An exposed β-strand edge, a loop crowded with aspartates and a scattering of aromatic and aliphatic side chains make a demanding binding site. A partner has to satisfy backbone hydrogen bonds and cover nonpolar surface without stranding charged groups away from water. This was the problem posed to a 63-residue minibinder by its target, an S-protein homolog from Linum. All structures and binding effects described here were computed, and none was measured.

Target sequence: MTTAAASLATTAWMVMAILIMGPSPTTAEEGQTLTDKTTVQITNGLKVQLTAHCKSKDDDIGEKSLAFDDSFGWTFYPNYIPNTLFFCSFEWDGSGGKKYFDIYDAKRDEQRCTDCKWAIFHNGPCFYDEKAKLYDDCYPFNDS

Starting binder sequence: KRFPIRKPDGEVIEKESGDVTVEELKAAKSVIVTDDNGDITVYKKADIDKLSDEELEAIIADN

Predicted structure:
């Protein structure tokens, strides 16, 4: 079984078993691969076009226009930045202006999802329940 | 592949694959990478500081 004889070596998001040697400077773990990535996905659950604009303190994901049932998302690495917060505005024909929601808040979400899926409805965002296969954990939009 | 790079002074510059260097990534406050499929990844300074030059080159590569 020649394919099983090799040590665990991967080329993608790889976890290499780097042995920490004593004072050897050449065996340092410099350049560690990023781990524990998190993805946020937003799906338009409205039967009208949804404009979404998400950002953090230092990052602007960009304005996205979604038809019904379209999605967008982004990936980040929360283990290296404490208290990560992404917030969004949402607007659609008939919304009466922008609606706001903290779509990812480390205090709420870091311990519950690494694939954090939301659908946007008239009354607020609903979080995806992987067990039920439904967007059934719903929140009101923030007061703006 | 597009790279909005936020410098420490707050300036945002937009670069494409091939125009970005490892040194520019290391100097950035944050970087957003949008690949040809539209997939978006956000890297903060702390993320960039964890990566080797080879790993940073891989981020820059336009697959």
């Amino acid at each position: 079984m020649t394919t099983a004889a090799a040590s665990l070596a991967t080329t993608a998001w790889m976890v290499m078993a780097i042995l920490i040697m004593g004072p050897s400077p050449t065996t340092a773990e410099e350049g560690q691969t990023l781990t524990d990535k998190t993805t946020v996905q937003i799906t338009n659950g409205l039967k009208v076009q949804l404009t979404a604009h998400c950002k953090s303190k230092d990052d602007d994901i960009g304005e996205k226009s979604l038809a019904f049932d379209d999605s967008f998302g982004w990936t980040f690495y929360p283990n290296y930045i404490p208290n990560t917060l992404f917030f969004c505005s949402f607007e659609w024909d008939g919304s009466g202006g922008k609606k706001y929601f903290d779509i990812y808040d480390a205090k709420r979400d870091e311990q519950r999802c690494t694939d954090c899926k939301w659908a946007i409805f008239h009354n607020g965002p609903c979080f995806y329940d992987e067990k039920a296969k439904l967007y059934d954990d719903c929140y009101p939009f923030n007061d703006s | 592949k597009r790279f909005p790079i936020r410098k420490p002074d707050g300036e945002v510059i937009e670069k494409e694959s091939g125009d970005v260097t490892v040194e520019e990534l290391k100097a950035a406050k944050s970087v957003i990478v949008t690949d040809d499929n539209g997939d978006i990844t956000v890297y903060k300074k702390a993320d960039i500081d964890k990566l080797s030059d080879e790993e940073l080159e891989a981020i820059i590569a336009d697959n």

In the starting model, the binder's fourth strand paired with the backbone of target Thr75. Binder Lys44 formed salt bridges with target Asp58 and Asp59, while binder Tyr43, Asp47, Lys50 and Leu51 gathered around target Leu34. Each variant was made from, and compared with, the best design so far, called the parent. Replacements always refer to the binder.

## Variant 1: Thr41Leu/Ala46Phe

Binder Thr41, in the fourth strand, rested against target Thr75, and Ala46, in the second helix, against target Tyr80. The modeled complex suggested that Thr41Leu/Ala46Phe greatly loosened binding relative to the parent. The variant could not be placed reliably on the target. Either larger side chain may have crowded the interface, but their effects could not be separated.

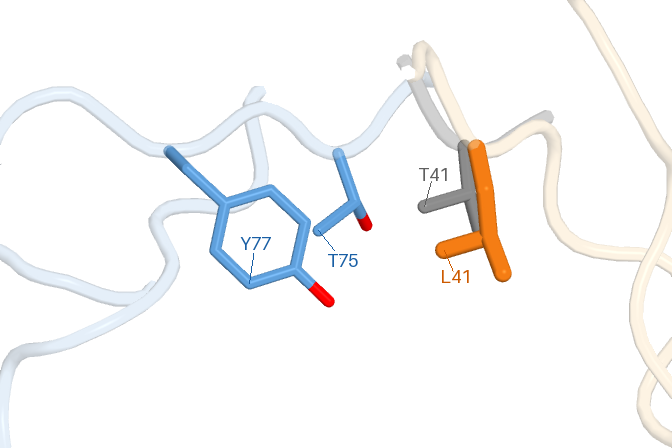
Thr41Leu beside target Thr75 and Tyr77, with the old side chain in gray, the new one in orange and target residues in blue. In every panel, a dashed line is a polar contact in that particular model; a bond that most other predictions lack is treated as absent in the text.

## Variant 2: Val42Ile

Binder Val42, in the fourth strand, touched target Asp59 and shared a backbone hydrogen bond with Thr75. The Val42Ile variant's predicted affinity increased, and it became the parent. Isoleucine kept both interactions and also reached target Ile61 and Phe86, although binder Ile32 eased away from target Asp60. The extra carbon probably filled nonpolar space while preserving the β-branching that suits a strand.

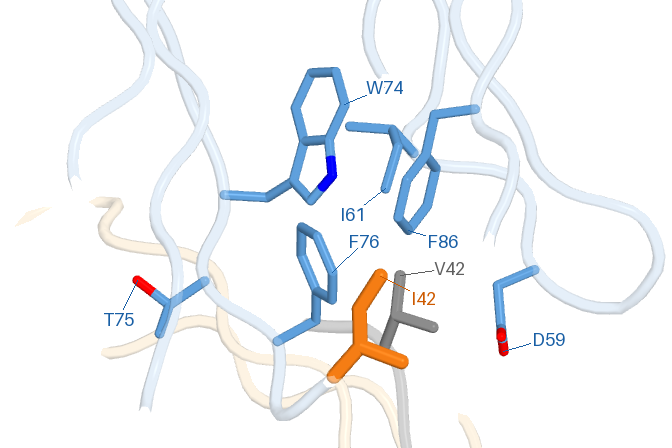
Val42Ile among target Asp59, Ile61, Trp74, Thr75, Phe76 and Phe86.

## Variant 3: Ser30Pro/Glu54Ile

Binder Ser30, in the third strand, hydrogen-bonded to target Asp59, whereas Glu54, in the binder's third helix, had no lasting contact. With Ser30Pro/Glu54Ile, the modeled complex seemed far more loosely bound. No dependable arrangement emerged. Proline is the likelier cause, since it lacks both the hydroxyl and the backbone NH of serine, but it was not tested alone.

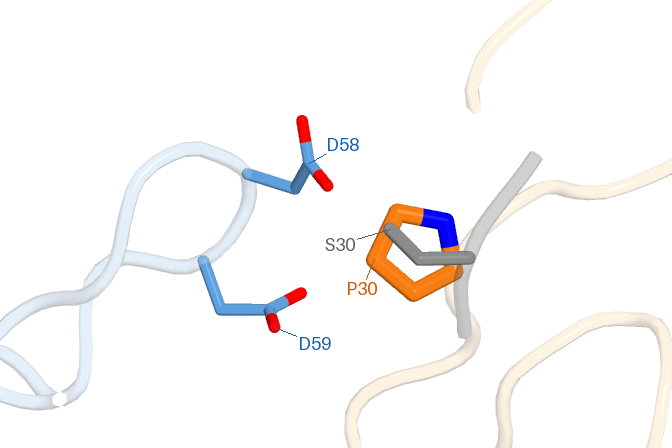
Ser30Pro next to target Asp58 and Asp59.

## Variant 4: Ile40Thr/Glu55Asp

Binder Ile40, in the fourth strand, lay against target Trp74 and paired with the Thr75 backbone. Binder Glu55, in the third helix, had no persistent contact in this parent. The model suggested that Ile40Thr/Glu55Asp loosened binding. Thr40 retained both interactions, and Asp55 made none. The contacts did not explain the loss, though a smaller, more polar side chain may cover tryptophan less well.

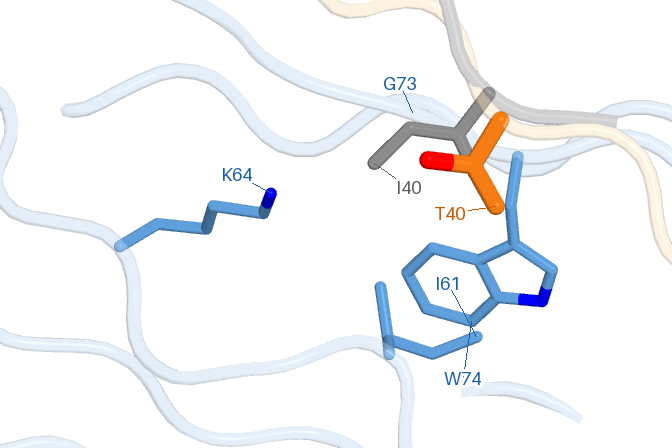
Ile40Thr with target Ile61, Lys64, Gly73 and Trp74.

## Variant 5: Ile32Gln/Ile40Val

Binder Ile32, in the third strand, grazed target Asp59 and Asp60, while Ile40 met target Trp74 and the Thr75 backbone. The Ile32Gln/Ile40Val variant's computed affinity decreased. Yet Gln32 hydrogen-bonded to the backbone of target Asp60, Val40 kept its partners, and binder Ala46 gained contact with target Tyr80. Perhaps the new bond did not repay the cost of stripping water from glutamine, or valine covered less surface.

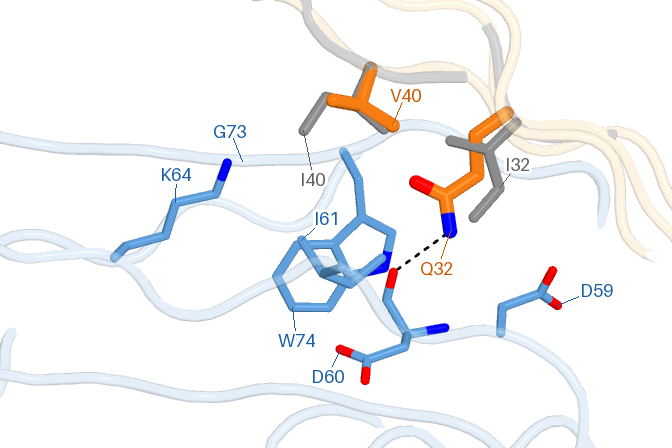
Ile32Gln and Ile40Val near target Asp59, Asp60, Ile61 and Trp74.

## Variant 6: Thr41Asn/Lys50Asn

Binder Thr41 contacted target Thr75, and Lys50, in the second helix, leaned on target Tyr80. With Thr41Asn/Lys50Asn, the predicted complex seemed much more loosely bound. Its geometry was too uncertain to assign contacts. Asparagine suits strands less well than threonine and lacks lysine's long aliphatic stem, so both replacements may have contributed.

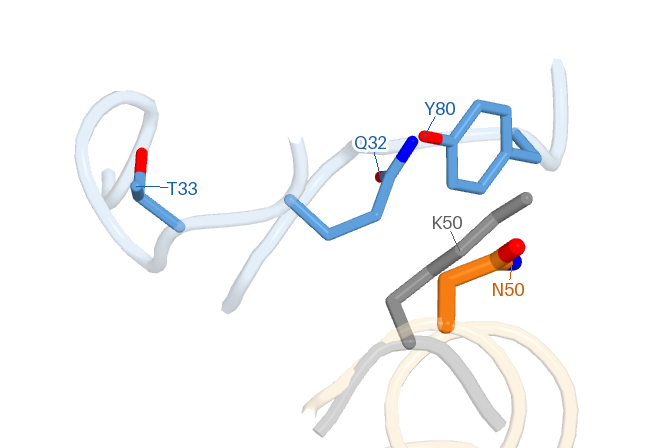
Lys50Asn alongside target Gln32, Thr33 and Tyr80.

## Variant 7: Pro4Arg/Lys29Gly

Binder Pro4, in the first strand, had no regular target partner, while Lys29, in the third, formed a salt bridge with target Asp58. The modeled complex suggested that Pro4Arg/Lys29Gly tightened binding, and both replacements were carried forward. Arg4 hydrogen-bonded to the backbone of target Asp60, and Gly29 made no stable contact. Arginine may have offset the lost bridge by keeping positive charge near the acidic loop, but neither replacement could be credited alone.

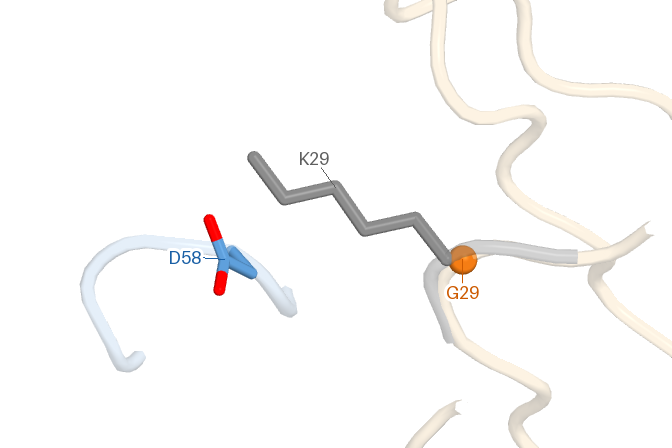
Lys29Gly beside target Asp58.

## Variant 8: Ile40Tyr

Binder Ile40 still sat against target Trp74, its backbone bonded to that of Thr75. The Ile40Tyr variant's predicted affinity decreased sharply. The model found no convincing way to dock it. Together with the threonine and valine variants, this suggested a position suited to isoleucine's size and shape, with too little room for a ring.

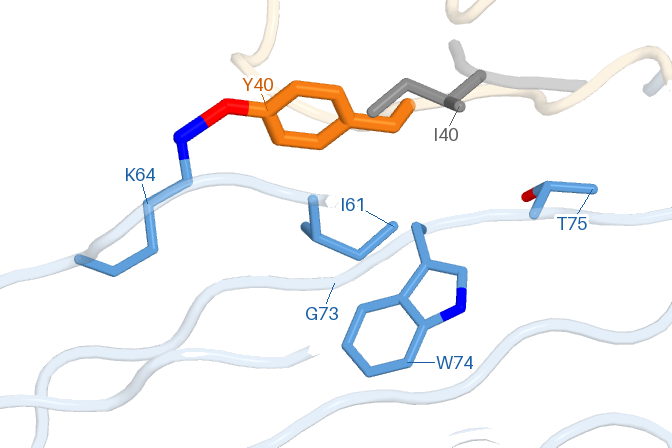
Ile40Tyr with target Ile61, Lys64, Gly73, Trp74 and Thr75.

## Variant 9: Arg6Asp/Ser30Val

Binder Arg6, in the first strand, lay along target Asp58 and hydrogen-bonded to its backbone, while Ser30 bonded to target Asp59. With Arg6Asp/Ser30Val, the computed complex seemed far more loosely bound. The binder's position was left unresolved. Aspartate probably repelled the acidic loop, and valine could not supply serine's side-chain hydrogen bond, though the share of each was unknown.

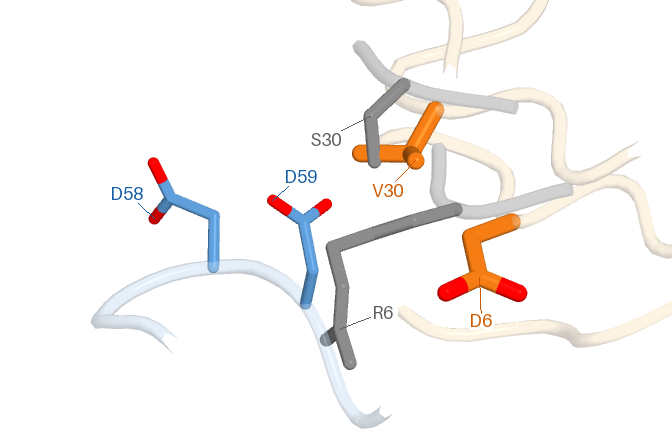
Arg6Asp and Ser30Val near target Asp58 and Asp59.

## Variant 10: Thr41Asn

Binder Thr41, which rested on target Thr75, was now replaced on its own. The model suggested that Thr41Asn greatly loosened binding. Asn41 only brushed Thr75, so poorer packing and a weaker preference for strands were plausible causes. This replacement could also have been enough to account for the loss in variant 6.

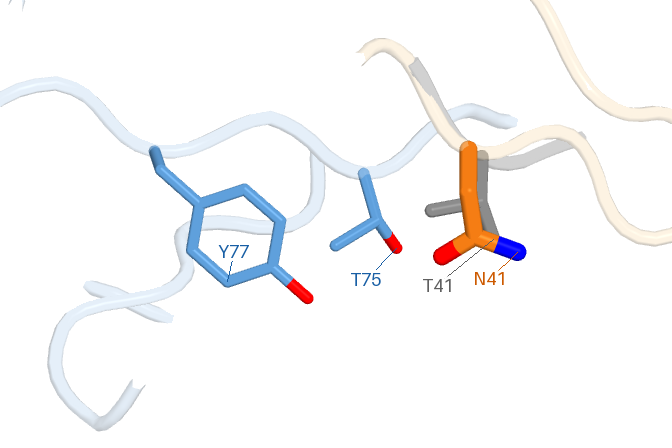
Thr41Asn next to target Thr75 and Tyr77.

## Variant 11: Ala28Val/Glu55Asp

Binder Ala28, in a loop, had no sustained contact. In this parent, Glu55 touched target Gly31 and Thr33 and hydrogen-bonded to the latter. The Ala28Val/Glu55Asp variant's predicted affinity increased, making it the new parent. Neither new residue consistently met the target, so the contacts left the gain unexplained. Glu55Asp had also been part of the unfavorable variant 4, a reason not to credit it alone.

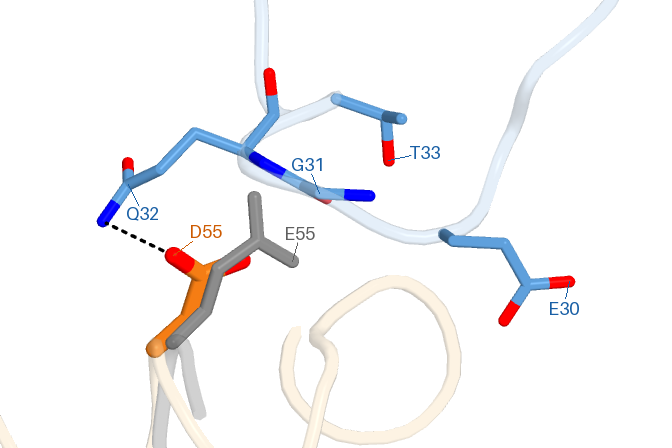
Glu55Asp with target Glu30, Gly31, Gln32 and Thr33.

## Variant 12: Ile32Tyr/Lys50His

Binder Ile32 contacted target Asp59, and Lys50 spanned target Leu34 and Tyr80. With Ile32Tyr/Lys50His, the modeled complex seemed much more loosely bound. Tyr32 touched target Asp59 and hydrogen-bonded to it and to the Asp58 backbone, while His50 kept only Tyr80. Elsewhere, binder Arg6 and Ile40 lost their packing against target Asp58 and Trp74, and binder Ser30 lost its bond to Asp59. Tyrosine may have made its new bonds by displacing established interactions.

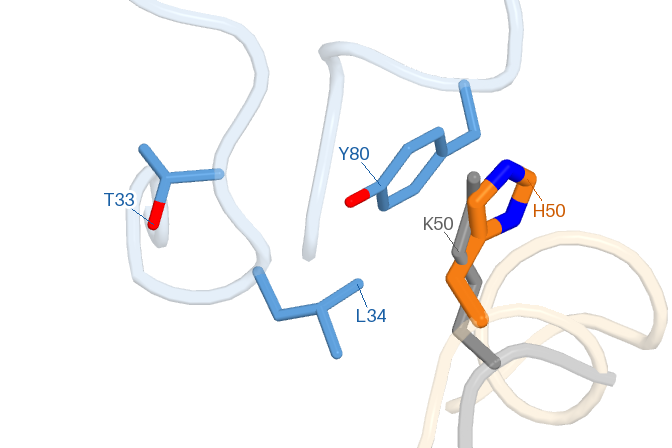
Lys50His beside target Thr33, Leu34 and Tyr80.

## Variant 13: Ile42Phe

Binder Ile42 nestled among target Asp59, Ile61, Trp74 and Phe86 and paired with the Thr75 backbone. The modeled complex suggested that Ile42Phe loosened binding severely. No trustworthy binding mode remained. Since isoleucine had improved on valine, this pocket apparently had room for one more carbon but not for a rigid ring.

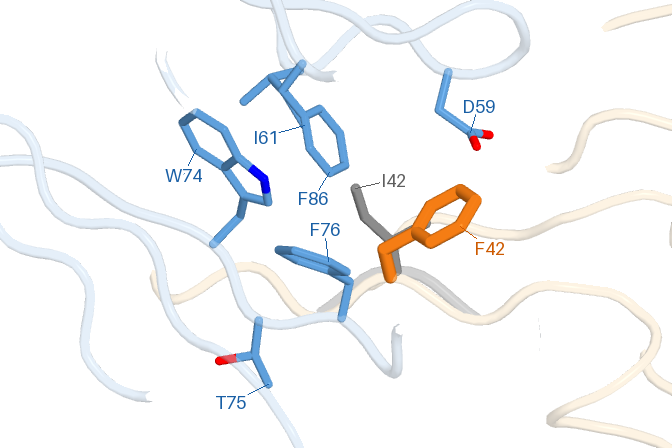
Ile42Phe, laid onto the parent's pose, among target Asp59, Ile61, Trp74 and Phe86.

## Variant 14: Thr41Ser/Lys50Met

Binder Thr41 met target Thr75, while Lys50 lay across target Leu34 and Tyr80. The Thr41Ser/Lys50Met variant's computed affinity fell steeply. Ser41 scarcely reached Thr75, and Met50 touched target Gln32 in place of lysine's partners. Packing thinned at both positions, and either loss could have mattered.

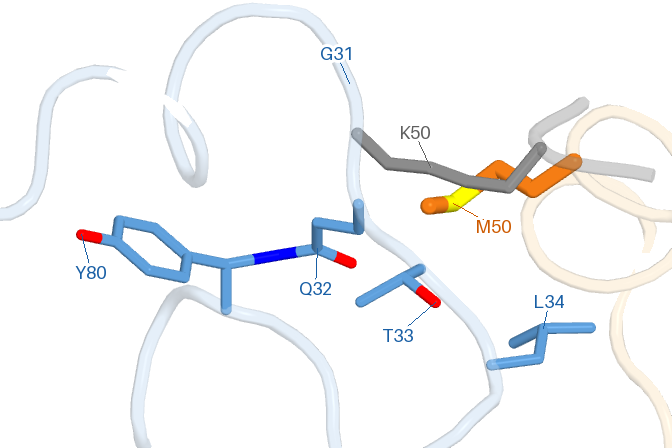
Lys50Met near target Gln32, Leu34 and Tyr80.

## Variant 15: Ser30Tyr

Binder Ser30 supplied a hydrogen bond to target Asp59. With Ser30Tyr, the predicted complex seemed far more loosely bound. The binder had no well-defined placement. Tyrosine also carries a hydroxyl, but holds it at the end of a bulky ring, probably too far out to stand in for serine.

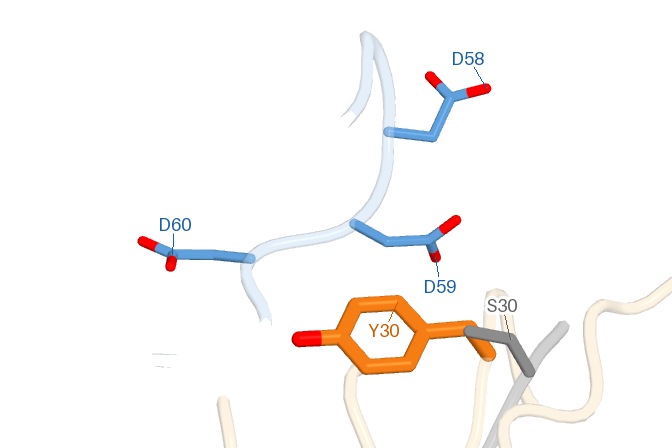
Ser30Tyr alongside target Asp58, Asp59 and Asp60.

## Variant 16: Arg4His/Thr41Met

Binder Arg4 only skimmed target Asp60 in this parent, and Thr41 contacted target Thr75. The model suggested that Arg4His/Thr41Met left binding essentially unchanged, so the parent was retained. His4 had no lasting contact, whereas Met41 stretched across target Lys37, Thr75, Phe76 and Tyr77. Flexible methionine seemed to be tolerated. Its broader packing may have added little, or may have been offset by the loss of arginine.

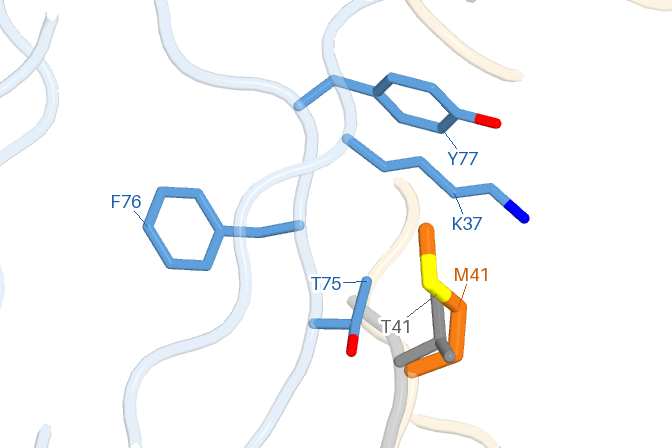
Thr41Met with target Lys37, Thr75, Phe76 and Tyr77.

## Variant 17: Thr41His/Asp55Thr

Binder Thr41 rested on target Thr75, while binder Asp55 had no regular partner. The Thr41His/Asp55Thr variant's predicted affinity dropped greatly. His41 still touched Thr75 and Thr55 stayed unengaged, but binder Lys50 lost contact with target Leu34. A stiff ring may fit less readily than methionine, although the contacts gave only a partial explanation.

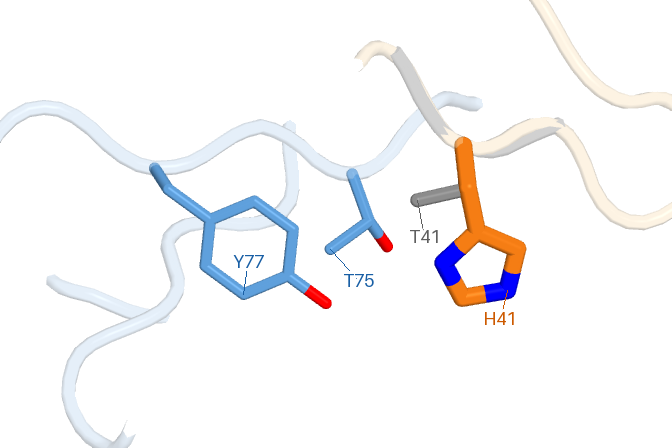
Thr41His beside target Thr75 and Tyr77.

## Variant 18: Arg6Ile/Leu51His

Binder Arg6 lay against target Asp58 and bonded to its backbone, and Leu51, in a loop, touched target Leu34. With Arg6Ile/Leu51His, the modeled complex seemed much more loosely bound. Ile6 merely grazed target Asp59, His51 met target Tyr77 instead of Leu34, and binder Lys50 also left Leu34. The pair likely weakened a polar anchor and a nonpolar cluster at once.

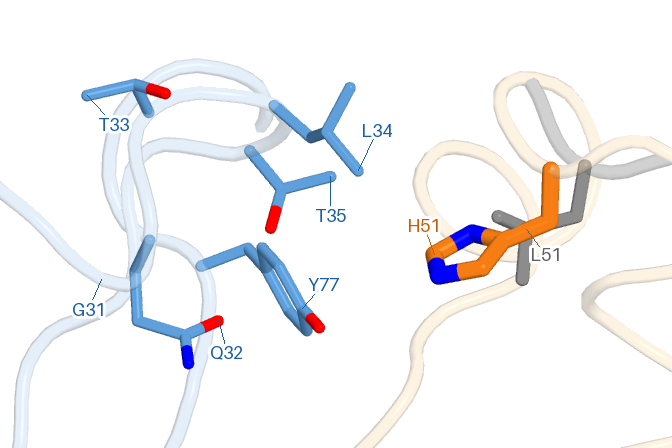
Leu51His near target Thr33, Leu34, Thr35 and Tyr77.

## Variant 19: Tyr43Ile/Lys50Ile

Binder Tyr43, in the fourth strand, contacted target Leu34 and Tyr77, and Lys50 contacted target Leu34 and Tyr80. The model suggested that Tyr43Ile/Lys50Ile greatly loosened binding. No reliable structure was available for reading contacts. Isoleucine, though nonpolar, may have lacked the reach of either original side chain.

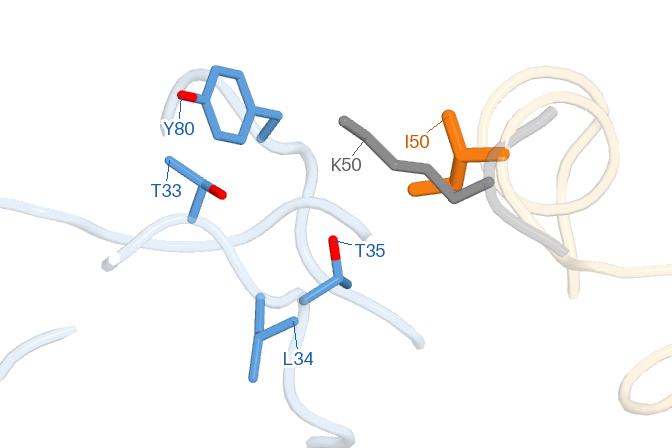
Lys50Ile with target Thr33, Leu34, Thr35 and Tyr80.

## The resulting design

The best design overall was variant 11, which carried Pro4Arg/Ala28Val/Lys29Gly/Val42Ile/Glu55Asp. It was predicted to bind far more tightly than the starting binder, and its interface was modeled with confidence.

Final binder sequence: KRFRIRKPDGEVIEKESGDVTVEELKAVGSVIVTDDNGDITIYKKADIDKLSDEDLEAIIADN

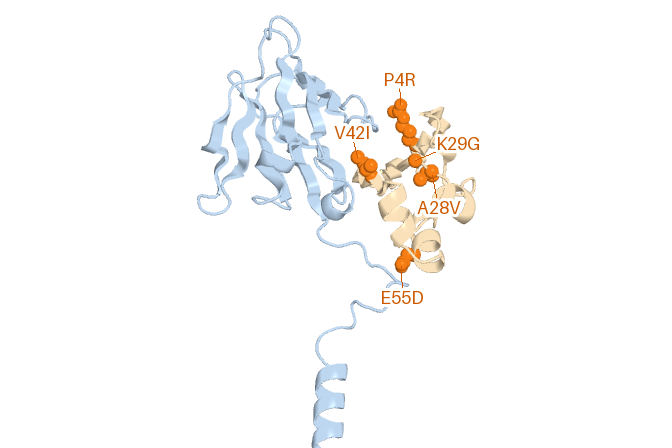
The whole final complex, with the target in pale blue, the binder in pale orange and the side chains that differ from the start as orange spheres.

## What this target wants from a binder

The predictions favored a binder strand paired with target Thr75 through the backbones of positions 40 and 42. Isoleucine suited both, covering target Trp74 from position 40 and reaching Ile61, Trp74 and Phe86 from position 42. Val42Ile was the only gain traceable to a single replacement. Between them, position 41 favored threonine, with methionine apparently tolerated.

At the acidic loop of target Asp58 and Asp59, the models favored arginine at binder position 6 and the small hydroxyl of Ser30, with Ile32 alongside. Binder Lys44 kept its salt bridges there but was never varied, whereas the Lys29 bridge was dispensable in the company of Pro4Arg. Around target Leu34, Tyr77 and Tyr80, the predictions favored retaining the binder's aromatic Tyr43, long Lys50 and aliphatic Leu51, although that evidence came from paired replacements and neighboring Asp47 went untested.

The clearest choices to avoid, according to the predictions, were aromatic rings at binder positions 30, 40 and 42 and asparagine at 41. Paired replacements also argued against proline or valine at 30, aspartate or isoleucine at 6, and smaller side chains at 40. Added hydrogen bonds or wider contact did not ensure better predicted affinity, and the models generally preferred side chains that fitted the available space while leaving neighboring interactions intact.